# A nanobody against co-chaperonin GroES

The starting design was a nanobody (VHH) set against the strands and neighboring loops of co-chaperonin GroES from an uncultured virus, with CDR2 and CDR3 providing most of the interface. Nothing was tested at the bench: all structures and effects on binding were computed.

Target sequence: MKEIIPLGDKVVIKPIEETETQYGNIVVPDLGKEKPSMGEVVAAGKGRLSEYGKFIGTTVQVGDTVVVPNFGAQKVFVEGEEYLVCREQDIMCVIKETKQEDDK

Starting nanobody: QVQLVESGGGSVQAGGSLRLSCAASGQTSSIYEMGWFRQAPGKEREGVAALNLNSGRRYYADSVKGRFTVSLDNAKNTVYLQMNSLKPEDTALYYCAAKVRVMRGGAQVPGDAYWGQGTQVTVSA

Computed backbone of the complex, before any changes:
Amino acid sequence: MKEIIPLGDKVVIKPIEETETQYGNIVVPDLGKEKPSMGEVVAAGKGRLSEYGKFIGTTVQVGDTVVVPNFGAQKVFVEGEEYLVCREQDIMCVIKETKQEDDK
Amino acid sequence: QVQLVESGGGSVQAGGSLRLSCAASGQTSSIYEMGWFRQAPGKEREGVAALNLNSGRRYYADSVKGRFTVSLDNAKNTVYLQMNSLKPEDTALYYCAAKVRVMRGGAQVPGDAYWGQGTQVTVSA
């Protein structure tokens, strides 16, 4: 069994296999363009050194649901499974469950 | 190190309901997903439902969609499985599992899952 270990600030994403055009409360318009890729982070590098030698840690975590643009991530196939690999800075956003007010 | 304790199993007539609980303790900050598996006599263990603790995304096996609901209470360390409209084929030993993050080779990756000891659910016709 093979494992992808990202270097530096790279992030490995497993695409979410959705059959619909909606992602929860987020509606992706169909304008004849490819929709953004959405997936779960399955590995994240520790970070990189800046050009000034300061360590810049990666902040996304394994388990996060993320959105990347179709042109911003490298597709990689390992043992027949598709993954996306990109720099953390190329991730557009993380989708999180917002904690609402208390449910008394 | 994470410990998982299931509760709420029991016997019920078909059409009835049960609510399972799974409490996590120990180094729970590394948990990013919790879920339920079941194993019926003579069958392989199968996934039932899961909840991603970061995104709130829920997953269900086709056989339980619309009948079972996975949820997290305000403590974040306890996951429930509400089982409605139970059928005899839902009879099984139900296990809680948790996926954790670990560091390996300079990267954050998934670690081995933690498992509870299981709680029996029996549905009579």
């Amino acid at each position: 069994m093979k494992e992808i270990i990202p270097l530096g600030d790279k992030v490995v994403i497993k695409p979410i296999e959705e059959t619909e055009t909606q992602y929860g409360n987020i509606v992706v318009p169909d304008l004849g363009k490819e929709k953004p890729s959405m997936g779960e982070v399955v590995a994240a590098g520790k970070g990189r050194l800046s050009e000034y030698g300061k360590f810049i840690g990666t902040t996304v975590q394994v388990g996060d649901t993320v959105v990347v643009p179709n042109f911003g991530a490298q597709k990689v196939f390992v043992e027949g499974e598709e993954y996306l690999v990109c720099r953390e800075q190329d991730i557009m956003c993380v989708i999180k469950e917002t904690k609402q007010e208390d449910d008394k | 190190q994470v410990q998982l304790v299931e509760s709420g199993g029991g016997s019920v007539q078909a059409g009835g309901s049960l609510r399972l609980s799974c409490a996590a303790s120990g180094q729970t900050s590394s948990i990013y997903e919790m879920g339920w598996f079941r194993q019926a006599p003579g069958k392989e263990r199968e996934g039932v439902a899961a909840l991603n603790l970061n995104s709130g995304r829920r997953y269900y096996a086709d056989s339980v969609k619309g009948r079972f609901t996975v949820s997290l209470d305000n403590a974040k360390n306890t996951v429930y499985l509400q089982m409605n409209s139970l059928k005899p084929e839902d009879t099984a030993l139900y296990y809680c599992a948790a996926k954790v993050r670990v560091m390996r080779g300079g990267a954050q990756v998934p670690g081995d899952a933690y498992w509870g000891q299981g709680t029996q659910v029996t549905v009579s016709a």

Residues are numbered sequentially along each chain, not by an antibody scheme. In the binder's CDR3, G106 and Q108 made backbone hydrogen bonds with target K46 and A44, R104 formed a salt bridge with target E3, and A107 rested on target P6. Binder Y32, R101, Q108 and P110 gathered around target V62. In CDR2, N52, N54 and S55 hydrogen-bonded to target G63, D64 and T65, respectively, while R57 paired with target E18.

## Around target P6 and V62

The binder bearing G105->Y/A107->L was predicted to stick to the target far worse than the starting design, the first incumbent. In CDR3, G105 had only grazed target I5, and A107 had lain against target P6. The mutant could not be placed reliably, so its contacts were unknown. Added bulk may have crowded the loop, but neither mutation could be blamed alone.

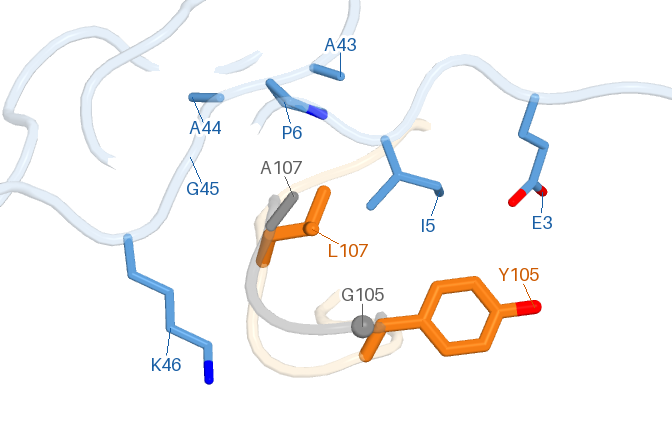
G105->Y/A107->L near target I5, P6 and K46, with old side chains in gray, new ones in orange and target residues in blue. Dashes in these pictures mark polar contacts in a single prediction; the description keeps to bonds found in a majority of the models.

The Y32->L/A107->P design was modelled as a far worse binder than the incumbent. It replaced the CDR1 ring that covered target V62 and G63, and put proline at the CDR3 position facing target P6. Again no trustworthy binding geometry emerged. Proline restricts the backbone and leucine lacks tyrosine's flat face, so either change could have contributed.

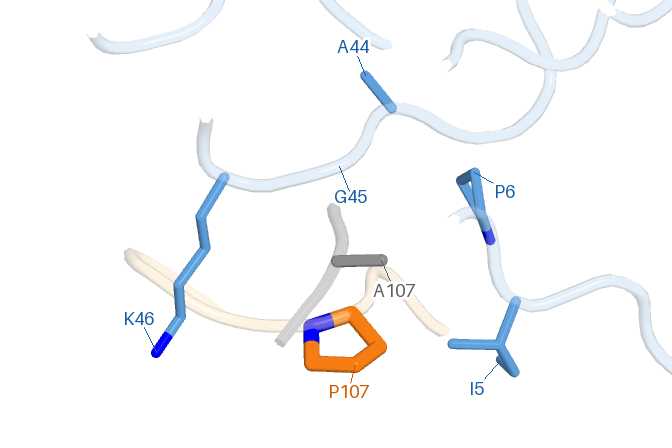
A107->P, laid onto the earlier design's pose, beside target I5, P6 and A44 to K46.

On this prediction, Q108->Y would make binding essentially no different. The tyrosine kept the CDR3 backbone bond to target A44 but gave up glutamine's packing on target Q61 and V62 and its hydrogen bond to the V62 backbone. Elsewhere, binder N54 settled against target D64, and binder E33 no longer sat near the like-charged target E40. These changes may have cancelled out, and the mutation was not kept.

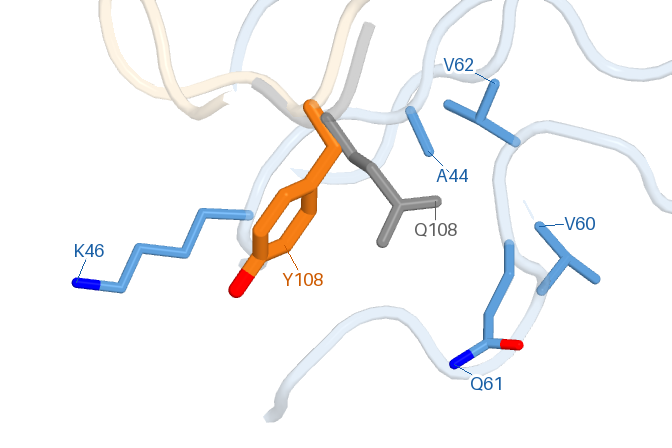
Q108->Y with target A44, K46, Q61 and V62.

## The target strands at V42 to A44 and G63 to T65

Computed affinity following N54->T/P110->A increased relative to the incumbent. In CDR2, N54 had hydrogen-bonded to target D64 and E97; threonine instead packed against target G63 and D64 and made a backbone hydrogen bond to target K96. In CDR3, position 110 exchanged packing on target V62 for a backbone bond with target V42, plausibly because alanine has the amide hydrogen that proline lacks. Binder R104 and V109 also gained packing on target I5 and A43, though binder G106 lost its bond to target K46. The credit could not be divided, and both mutations were carried forward.

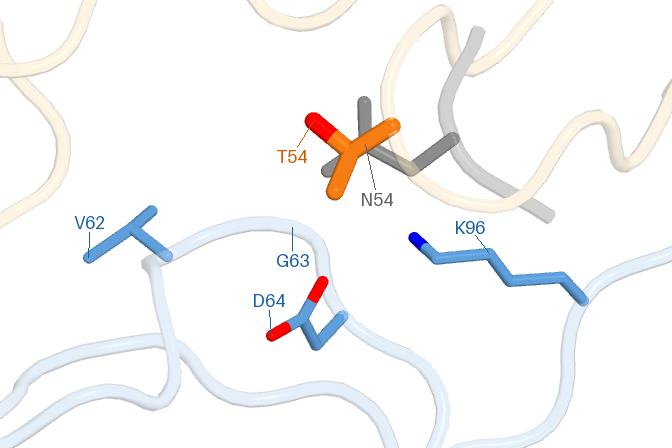
N54->T among target V62, G63, D64 and K96.

With Q108->Y/V109->I included, the binder was expected to outbind the incumbent. Y108 again kept the backbone bond to target A44 and let go of target V62. The larger I109 reached target E3 as well as A43, while binder R104 stopped packing on E3. Farther away, binder R58 met target Q100, and framework L72 made backbone hydrogen bonds with target D103 and K104. Since Q108->Y had been neutral alone, isoleucine was the likelier contributor, although the background had changed in between. This design became the incumbent.

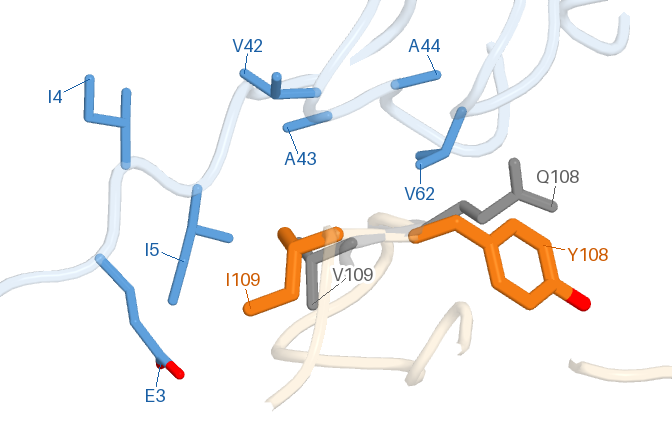
Q108->Y/V109->I with target E3, A43, A44 and V62.

## Target charges at E3, E97 and K46

The predicted effect of R104->Y on binding was strongly detrimental. Tyrosine still lay against target I5 but could not replace the CDR3 arginine's salt bridge with target E3, which suggested that the positive charge mattered. Binder R58, S71 and L72 also lost contacts with the target's C-terminal tail. Arginine stayed.

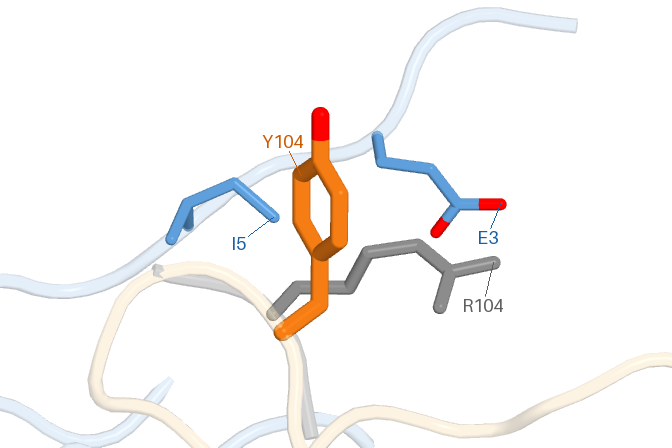
R104->Y beside target E3 and I5.

The binder bearing G56->M was computed to hold the target about as well as the incumbent. The CDR2 glycine had scarcely reached target E97, whereas methionine packed against it. A hydrophobic side chain on a charged residue probably offered little, and the mutation was not adopted.

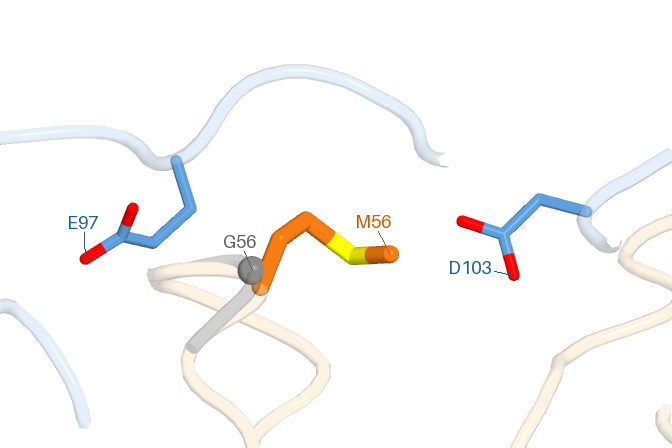
G56->M near target E97 and D103.

The G56->N design was, in the model, about as good a binder as the incumbent. Asparagine packed on target E97 and added a hydrogen bond to its backbone. Such a bond may merely replace one to water, and G56 remained.

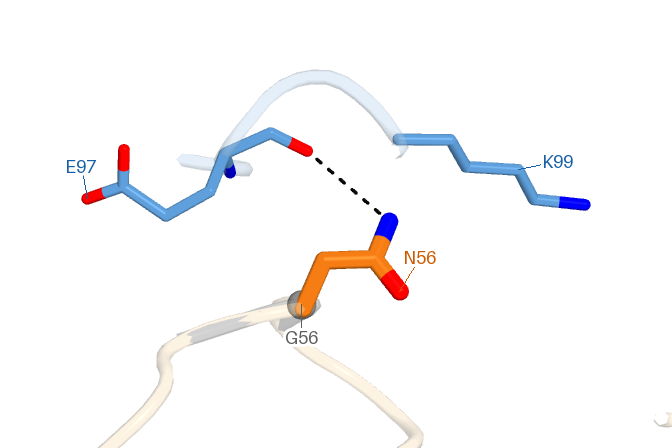
G56->N near target E97 and K99.

On this prediction, M103->E would make binding stronger. The CDR3 methionine had simply leaned on target K46. Glutamate preserved that packing and added a salt bridge to the lysine, the likely source of the gain. Binder Y108 also came against K46, and binder R101 gained a hydrogen bond to target Q61. This design took over as the incumbent.

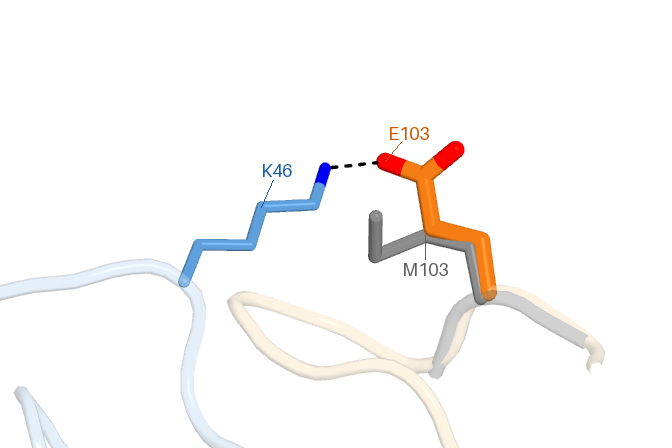
M103->E beside target K46.

## The later stretch of CDR3

Modelled affinity following R104->K/Y108->L fell sharply from that of the incumbent. Lysine retained the salt bridge and packing with target E3 but lost target I5. Leucine retained the backbone bond with target A44 but lost target K46. Preserving charge and backbone pairing was apparently not enough, though either packing loss could have been responsible. Neither mutation was kept.

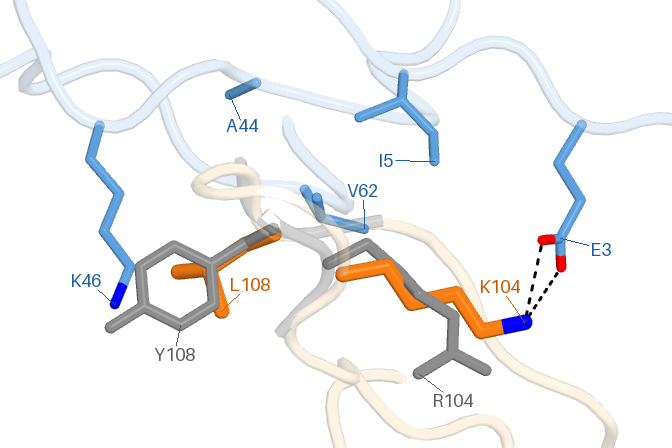
R104->K/Y108->L with target E3, I5, A44 and K46.

With D112->P included, the binder was expected to underperform the incumbent by a wide margin. Neither residue had a lasting contact with the target, yet the pose moved. Binder S55 and Y59 picked up target T65 and I16, while binder T54 and R101 lost hydrogen bonds to target K96 and Q61, and binder R58 left target Q100. Proline may have reshaped CDR3 from outside the interface, and it was dropped.

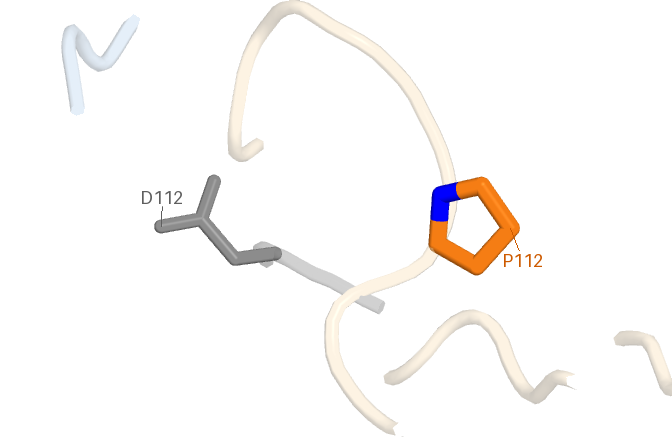
D112->P, with the old binder laid onto the new pose and no target residue near enough to draw.

The computed effect of A113->Y on binding was neutral. Neither alanine nor tyrosine engaged the target consistently, so the ring presumably had nothing to add. The incumbent stood.

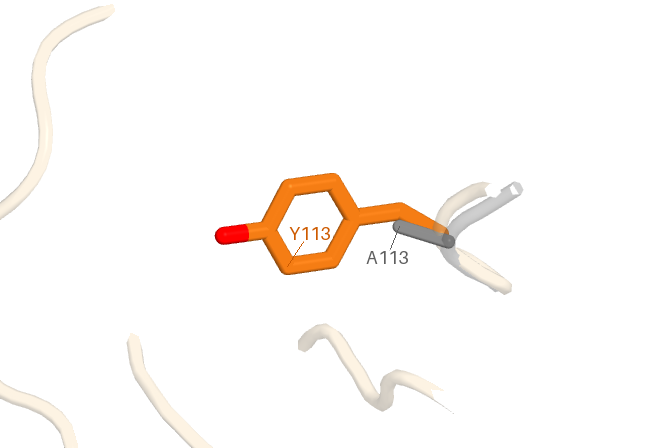
A113->Y, with no target residue near enough to draw.

## CDR1 and CDR2 around target V62, E18 and E97

The binder bearing S55->W/R57->S was predicted to stick far less well than the incumbent. Tryptophan replaced a backbone bond to target E97 with a hydrogen bond to target D64 and packing on target D64, V94 and K96. S57 lost the salt bridge with target E18 and only brushed target K96 and E97. Binder T54 also lost its hold on target G63, D64 and K96. The new packing seemingly did not repay these losses, and the pair was discarded.

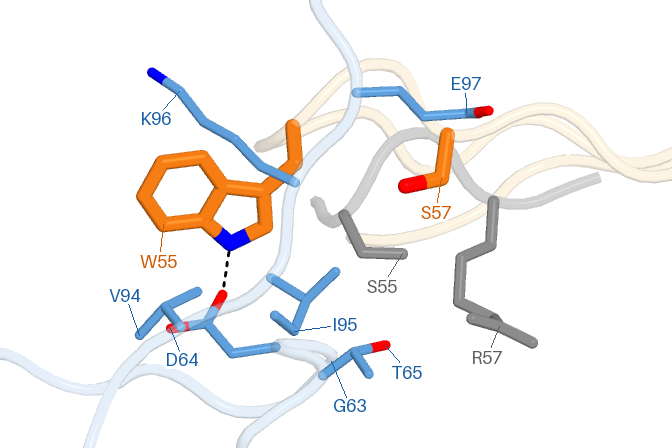
S55->W/R57->S with target D64, V94, K96 and E97.

The Y32->T/R57->N design was modelled as a much poorer binder than the incumbent. Threonine hardly reached target V62, where tyrosine had covered both V62 and G63. Asparagine traded the salt bridge with target E18 for a hydrogen bond to target T65. Binder T54 gained a bond to the target V62 backbone, but binder R101 lost its own, along with its contacts to target Q61. The design was set aside without showing which mutation cost more.

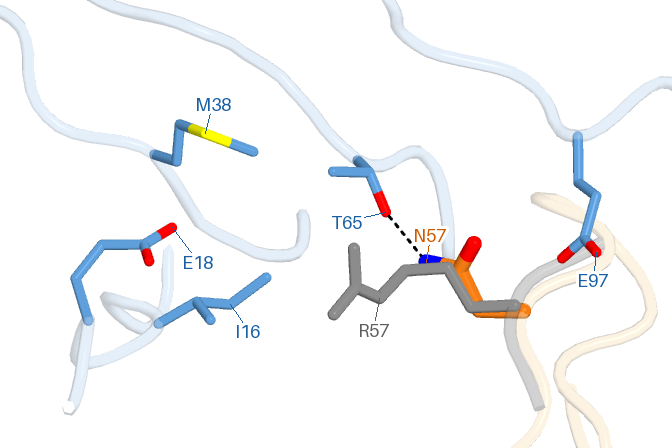
R57->N among target I16, E18, T65 and E97.

On this prediction, Y32->R/R57->F would make binding far weaker. Phenylalanine spread over target I26, T65 and I95 to E97 but could not pair with target E18. R32 made only glancing contact with target V62. Binder T54 again bonded to the V62 backbone, and binder R101 again lost target Q61. Broader packing did not rescue this pair, and the incumbent was unchanged.

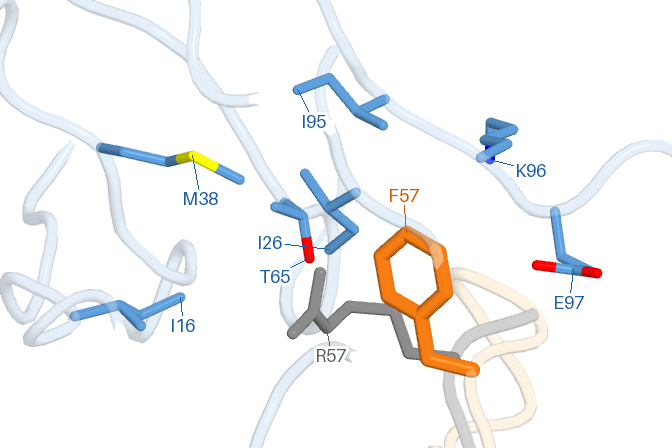
R57->F among target I26, T65, I95, K96 and E97.

## The loops facing target P6, V62 and E97

Predicted affinity following S55->G/A107->D decreased steeply against the incumbent. Binder S55 had shared a backbone bond with target E97, and binder A107 had sat on target P6; the mutant found no dependable pose. A carboxylate beside nonpolar P6 could have been costly, as could a more flexible CDR2. Neither mutation was retained.

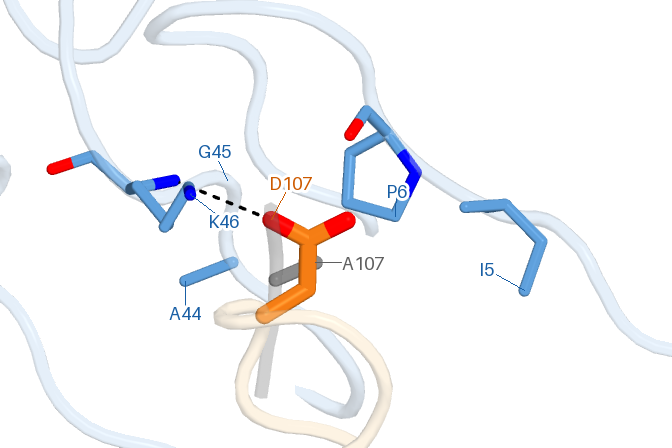
A107->D near target I5, P6 and A44 to K46.

With Y32->V/G56->A included, the binder was expected to fall short of the incumbent. Valine held target V62 but not G63, alanine packed on target E97, and binder R101 lost target Q61 and its bond to the V62 backbone. Other substitutions at position 56 had been neutral, so suspicion fell on Y32->V, without proof. R101 had lost contacts in every Y32 mutant that could be placed, hinting that the ring supported it. The pair was not kept.

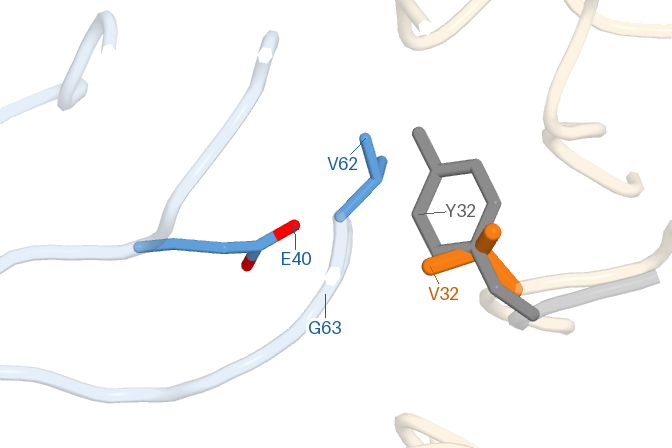
Y32->V with target E40, V62 and G63.

The modelled effect of A107->M on binding was severely detrimental. Methionine touched target I5 in addition to P6, but over in CDR2, T54 lost target G63, D64 and K96, while S55 gained a bond to target T65. The longer side chain may have levered the binder out of position. Leucine, proline and aspartate here had also accompanied large predicted losses, consistent with a tight site suited to alanine, which stayed.

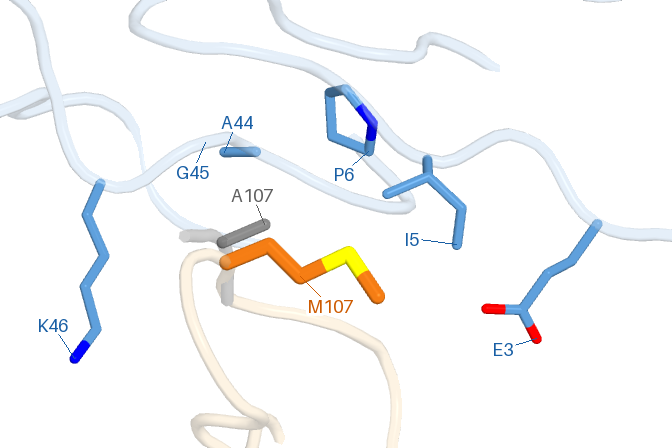
A107->M with target E3, I5, P6 and K46.

## The whole interface

The best design carried N54->T/M103->E/Q108->Y/V109->I/P110->A. It was predicted to bind far better than the start, with moderate confidence in the modelled interface.

Final nanobody: QVQLVESGGGSVQAGGSLRLSCAASGQTSSIYEMGWFRQAPGKEREGVAALNLTSGRRYYADSVKGRFTVSLDNAKNTVYLQMNSLKPEDTALYYCAAKVRVERGGAYIAGDAYWGQGTQVTVSA

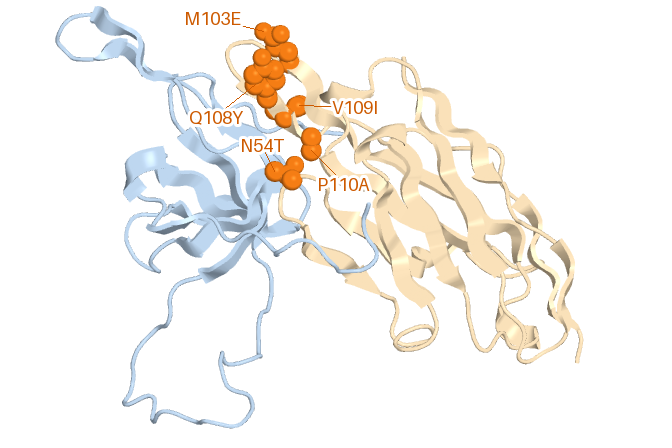
The whole final complex, with the target in pale blue, the binder in pale orange and side chains that differ from the start as orange spheres.

The predictions favored a CDR3 whose backbone paired with target K46, A44 and V42 through binder G106, Y108 and A110. Around that pairing they favored complementary charges that also packed: glutamate at 103 for target K46, and arginine at 104 for target E3 and I5. Binder position 107 did best as a small alanine against target P6. Isoleucine at 109, over target E3 and A43, and threonine at 54, over target G63 and D64, each arrived in a favorable pair. The case for an aromatic Y32 alongside R101 at target V62, and for R57 opposite target E18, likewise rested on paired mutations.

The predictions argued against bulk at binder position 107, proline at 112 and loss of the arginine at 104, and less directly against replacing Y32 or R57. Larger side chains at 56 and 113 brought no benefit. Extra local packing was generally a poor trade when it came with the loss of a salt bridge or of established contacts in another loop.